Binder variants against a DUF6647 domain-containing protein

The target was a DUF6647 domain-containing protein from Pseudomonadota.

Target sequence: MQDLLTVMAIWLSVNFGLPAIDEKPRIEFVSAARMAEVRRERLAAERSHGVVEIGQGTSPDTGHEFHAIYDDVSRTIYLPSDWTPASSAHVSMLLHEMVHHLQNAGALKYECSEARERPAYQAQARWLELFGKKLEEEFKIDPMTILVRTSCMY

Starting binder sequence: MNRIKKKLLKLADKVPVGTEALWNLIVRTVKKVIKEAENSEEELTDDEIIQKIFRELTLVVLAQ

Backbone model:
Amino acid sequence: MQDLLTVMAIWLSVNFGLPAIDEKPRIEFVSAARMAEVRRERLAAERSHGVVEIGQGTSPDTGHEFHAIYDDVSRTIYLPSDWTPASSAHVSMLLHEMVHHLQNAGALKYECSEARERPAYQAQARWLELFGKKLEEEFKIDPMTILVRTSCMY
Amino acid sequence: MNRIKKKLLKLADKVPVGTEALWNLIVRTVKKVIKEAENSEEELTDDEIIQKIFRELTLVVLAQ
């Protein structure tokens, strides 16, 4: 895990100019019930802090919807308990949340939470291309959904 | 090619690698991919070579 996070951090710095931060996030593997609890806690905190970073998708390999969350206060990436390094989709979700860790640890400022999501989706899509995969196909996400998730609502 | 190798190794110094083993793996992977690109009939851009390095490095790390 730690070697993979290091490779991801270097790749993100080289390709997306994200901060070269030596602190790595904590990784927790959680049940679906715990993930739902973490999501509720983060959404409640959003009113005071305004940061909720949720990676969602449906894996075509498993057919199951899965989620990953980055908590900027604890600097923790929460992954589903069935996360596997054998799945390109699963690895790309870790990369997505790693973007949020670098954004948070580097104190980058964004106009809105959707603007923060745009680099995460861009990096995730580019990462999947290394392995011949397309984000939209892997997660069955249409371009309009990505546009809504990455555009500030005024 | 040696410029790309130096650039990648310099950037790796900015992010803690954690172990000598990972550092040696990065160096070995960079040398392997650059040598393959030099022996290839295809003209690869610098970016294409860099991405091949990261693809190969990731695959080795995932296999551990």

All structures and outcomes here were predicted by a model rather than measured, and real binding may differ.

The first mutant changed R to D at position 55, in helix 3 of the starting binder, which served as the initial reference. Predicted affinity fell sharply. R55 had hydrogen-bonded to the backbone of target L130 and rested against target F131, whereas with D55 the model could not place the binder reliably. Aspartate is short, negative and unable to donate a side-chain hydrogen bond, so it probably could not stand in for arginine.

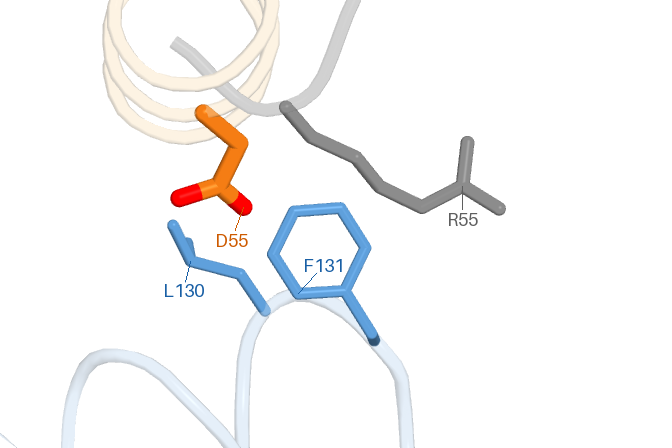
R to D at position 55, overlaid on the reference pose, with the old side chain in gray, the new one in orange and target L130 and F131 in blue. Dashes in these pictures mark polar contacts in a single prediction; some don't hold up in repeat predictions, and the text doesn't count them.

Swapping F to M at position 54, also in helix 3, made the binder much less likely to bind, by the model. F54 had lain against target I10 and W11, and the mutant had no dependable bound arrangement. Methionine is hydrophobic too, which suggested that this patch needed the flat, rigid shape of the phenyl ring as well as its nonpolar character.

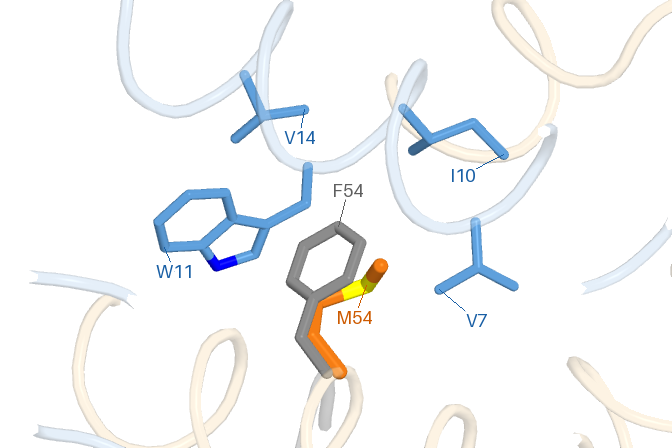
F to M at position 54, with target V7, I10, W11 and V14.

With Q to R at position 51, one turn earlier in helix 3, the modelled interaction got weaker. Q51 had formed hydrogen bonds with target W11 and N15 while touching target L130. R51 kept only the L130 contact. A glutamine amide can both donate and accept hydrogen bonds, and the longer arginine, which only donates, seemed a poor match for these partners.

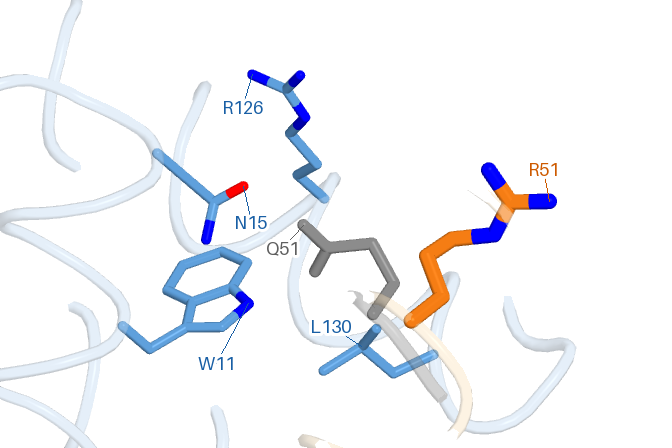
Q to R at position 51, with target W11, N15, R126 and L130.

The next mutant carried R to Q at position 55. Predicted affinity fell, though less than it had with aspartate. Like arginine, Q55 bonded to the backbone of target L130 and touched target F131, and it added packing against L130, so the contacts did not explain the loss. The order of arginine, then glutamine, then aspartate was consistent with a preference for positive charge or a longer side chain here.

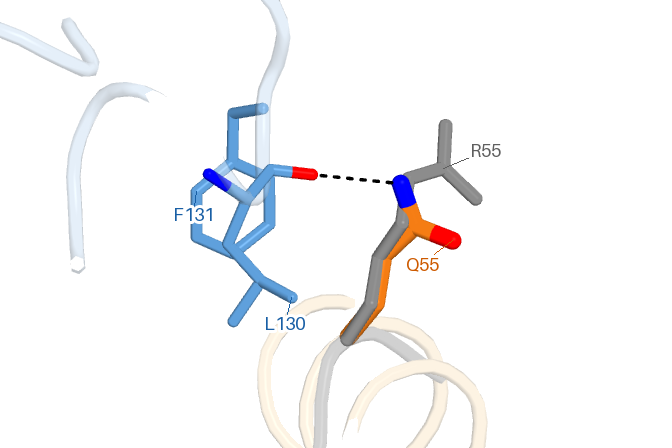
R to Q at position 55, beside target L130 and F131.

In helix 1, a swap of K to E at position 5 made the binder more likely to bind, by the model, and this mutant became the reference. Neither residue had a consistent contact with the target, leaving no direct explanation at the interface. A glutamate near the start of a lysine-rich helix might have steadied the binder's own fold by easing charge repulsion.

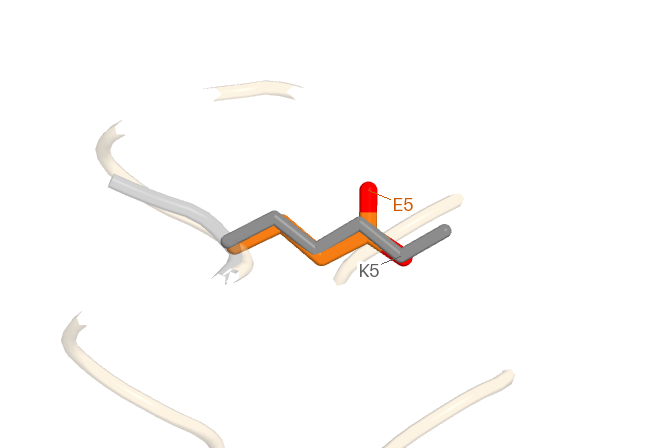
K to E at position 5, with no target residue near enough to be drawn.

On the new reference, V to W at position 61 greatly weakened the modelled interaction. V61, near the end of helix 3, had fitted against target D3 and L4. With tryptophan there, the model found no convincing way to seat the binder. The large indole ring probably needed more room than this stretch of the target's helix allowed.

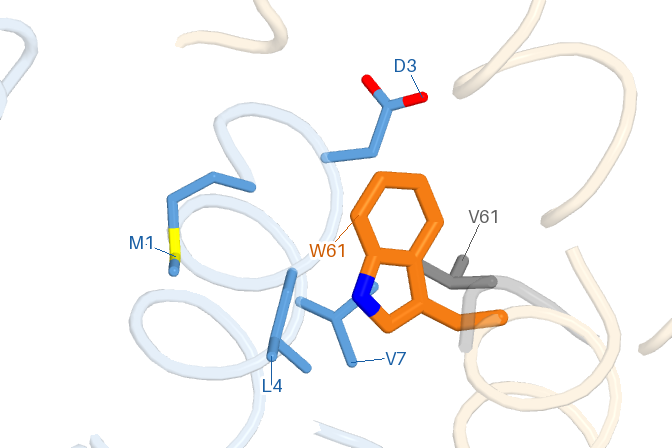
V to W at position 61, with target M1, D3, L4 and V7.

The neighbouring swap, L to W at position 62, brought a large drop in predicted affinity. L62 had touched a nonpolar group of target residues, L4, P85 and V91, and W62 touched the same ones. The contacts alone therefore did not account for the drop. One possibility was that the bulky ring reached these partners only with a strained fit.

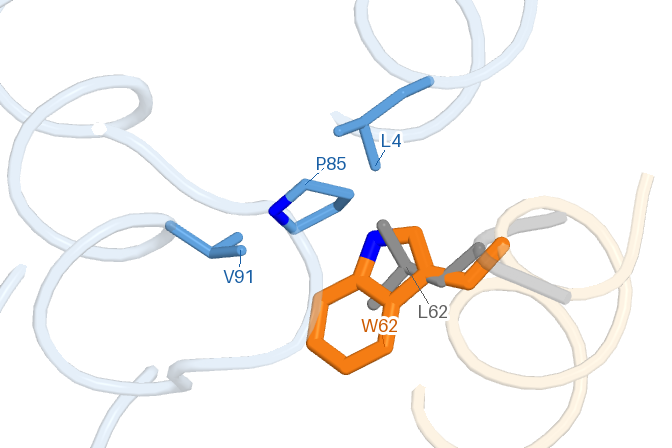
L to W at position 62, with target L4, P85 and V91.

Another mutant at that site, L to K at position 62, was far less likely to bind, by the model. Leucine's packing against target L4, P85 and V91 gave way to an uncertain placement of the whole binder. Burying a charged amine among those residues would probably be costly. Taken with the tryptophan result, this pointed to a need for a medium-sized hydrophobic side chain.

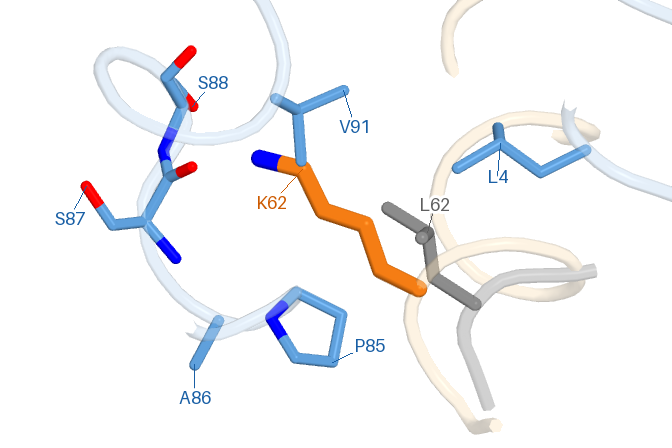
L to K at position 62, overlaid on the reference pose, with target L4, P85, A86, S87, S88 and V91.

Next came F to Y at position 54, and the modelled interaction became much weaker. In the reference, F54 nestled against target I10, W11 and V14, but the mutant yielded no trustworthy complex. Tyrosine adds only a hydroxyl, which may have lacked space or a hydrogen-bond partner. Since methionine had also fared badly, the site appeared to favor a ring without a polar tip.

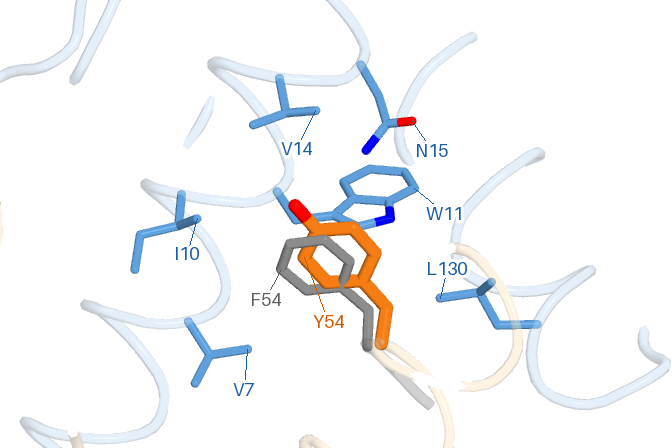
F to Y at position 54, with target V7, I10, W11, V14, N15 and L130.

Trimming I to V at position 50, in helix 3, left predicted affinity about the same, and the reference kept its isoleucine. Both side chains only grazed target V14. Valine is branched and nonpolar like isoleucine, and the missing carbon apparently mattered little at so marginal a contact.

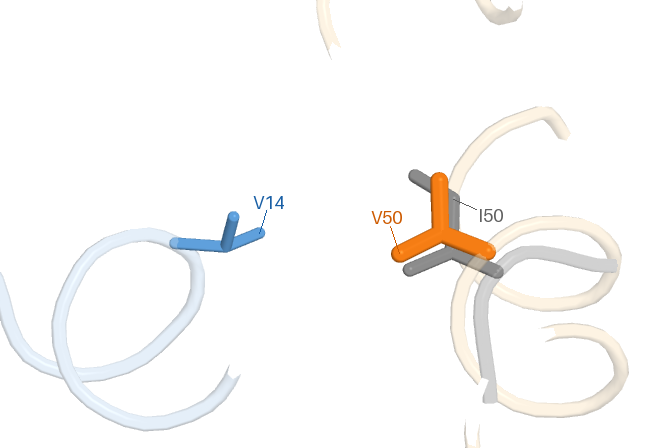
I to V at position 50, near target V14.

After a swap of L to Q at position 11, in helix 1, predicted affinity rose. L11 had leaned on target V14, and Q11 preserved that contact while adding a hydrogen bond to target S13. Nearby, binder A12 came into contact with target I10, and binder V15 with target A9. Glutamine seemed to suit this mixed surface, offering its carbon stem to the valine and its amide to the serine. The mutant, now carrying E5 and Q11, became the reference.

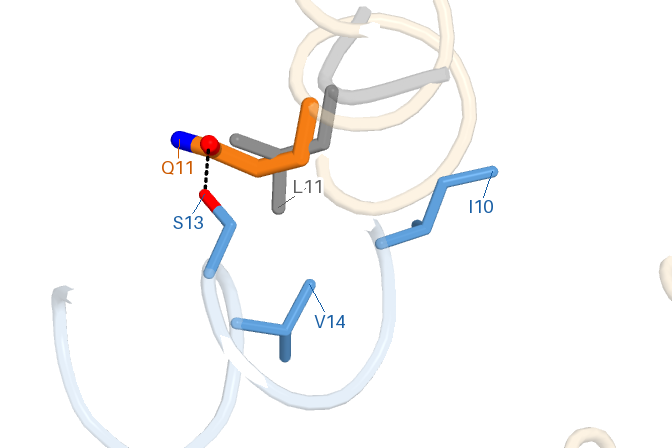
L to Q at position 11, with target I10, S13 and V14.

Near the end of helix 1, K to G at position 14 made binding less likely, by the model. K14 had only brushed target A20 in this reference, and G14 did the same, so the contacts offered no reason for the decline. Glycine tends to destabilize helices and may have loosened the segment that presented binder Q11 and V15.

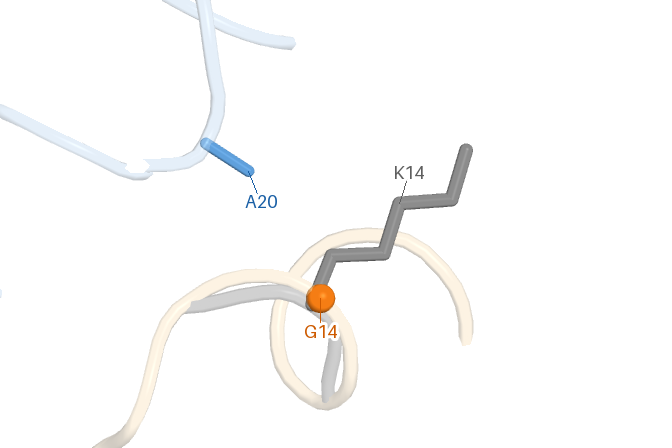
K to G at position 14, near target A20.

The following mutant had A to F at position 12, also in helix 1. The modelled interaction weakened. F12 touched target I10 as alanine had, but its surroundings changed. Binder Q11 lost its hydrogen bond to target S13, and binder L8 and V15 parted from target V14 and A9, respectively, although binder F54 gained contact with V14. The larger ring probably shifted helix 1 out of its close fit.

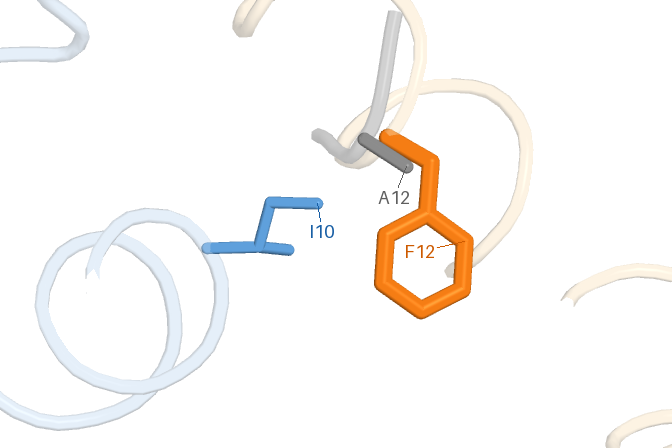
A to F at position 12, beside target I10.

Back in helix 3, L to Y at position 57 sent predicted affinity steeply down. L57 had sat against target V7, and with tyrosine the model could not settle on how the two chains met. A longer, rigid side chain with a polar end was plausibly hard to accommodate against that small hydrophobic residue.

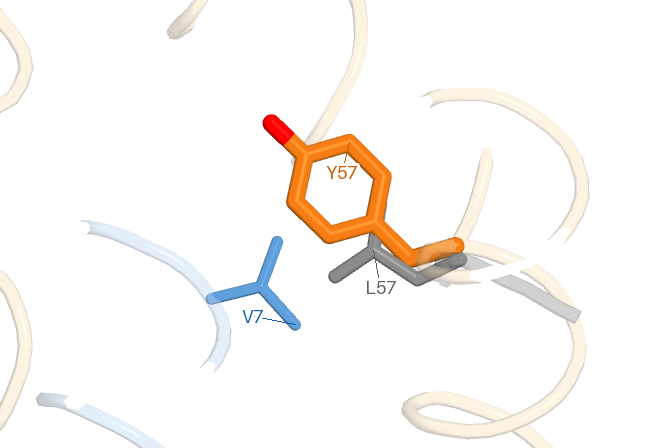
L to Y at position 57, beside target V7.

Changing Q to T at position 51 left the binder much less likely to bind, by the model. T51 still touched target L130, but glutamine's hydrogen bonds to target W11 and N15 were gone, as was the salt bridge between binder D47 and target R126. Threonine was probably too short to reach glutamine's partners. Arginine had forfeited the same hydrogen bonds, and the added loss of the salt bridge may explain why threonine did more harm.

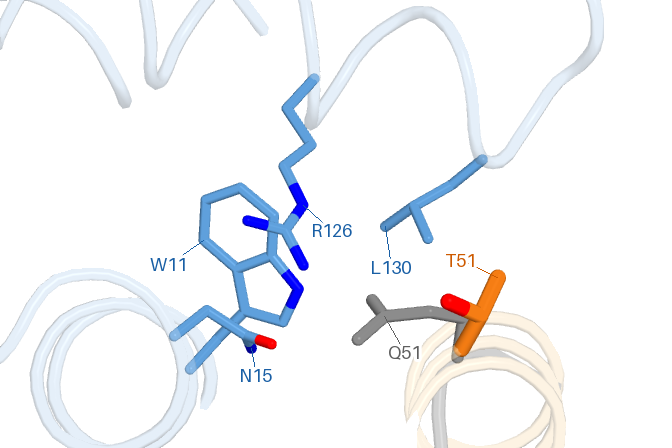
Q to T at position 51, with target W11, N15, R126 and L130.

In the loop after helix 1, P to G at position 16 strengthened the modelled interaction, and the swap was kept. P16 had rested on target D22, whereas G16 only skimmed target T6, D22 and K24. Binder K14 now packed against target A20, while binder L62 lost contact with target V91. These mixed changes did not clearly explain the gain. A more flexible loop may have let the end of helix 1 settle against the target.

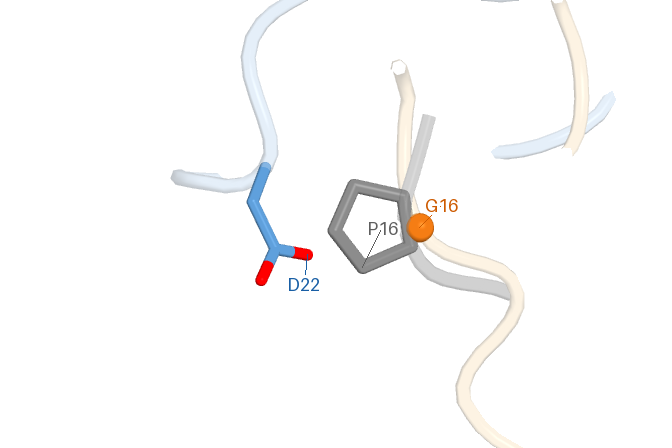
P to G at position 16, near target D22.

The best design overall combined K to E at position 5, L to Q at position 11 and P to G at position 16. Its predicted affinity was far higher than that of the starting binder, and its interface was modelled with confidence.

Final binder sequence: MNRIEKKLLKQADKVGVGTEALWNLIVRTVKKVIKEAENSEEELTDDEIIQKIFRELTLVVLAQ

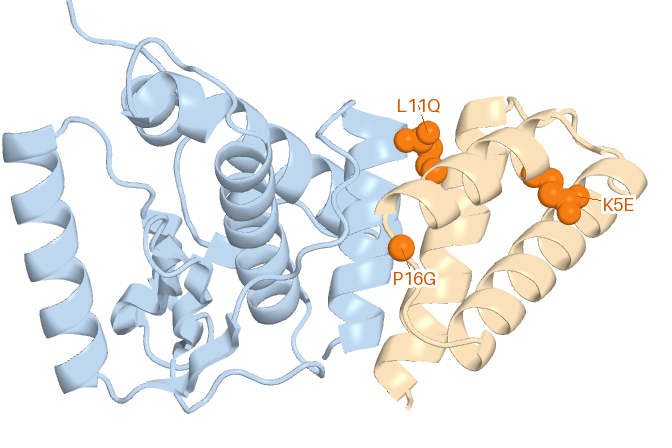
The whole final complex, with the target in pale blue, the binder in pale orange and the side chains that differ from the start as orange spheres.

Taken together, the predictions favored a binder whose helix 3 laid closely sized hydrophobic side chains along the target. That meant phenylalanine at 54 against target I10 and W11, leucine at 57 against target V7, a compact valine at 61 against target D3 and L4, and leucine at 62 against target L4 and P85. Beside these, the model preferred glutamine at 51, for its hydrogen bonds to target W11 and N15, and arginine at 55, next to target L130 and F131. Other contacts were present but never tested by a swap: binder D47 paired with target R126, binder T58 and L59 covered the aromatic patch of target W127 and F131, and binder L8, V15 and L22 lined the target's N-terminal region.

Away from helix 3, the predictions favored glutamate at binder position 5, glutamine at 11 to reach target S13, a small alanine at 12, lysine over glycine at 14 within the helix, and glycine in the loop at 16. They argued against bulky rings at 12, 57, 61 and 62, a charge at 62, a flexible chain or added hydroxyl at 54, loss of the amide at 51, and a neutral or, above all, acidic replacement at 55.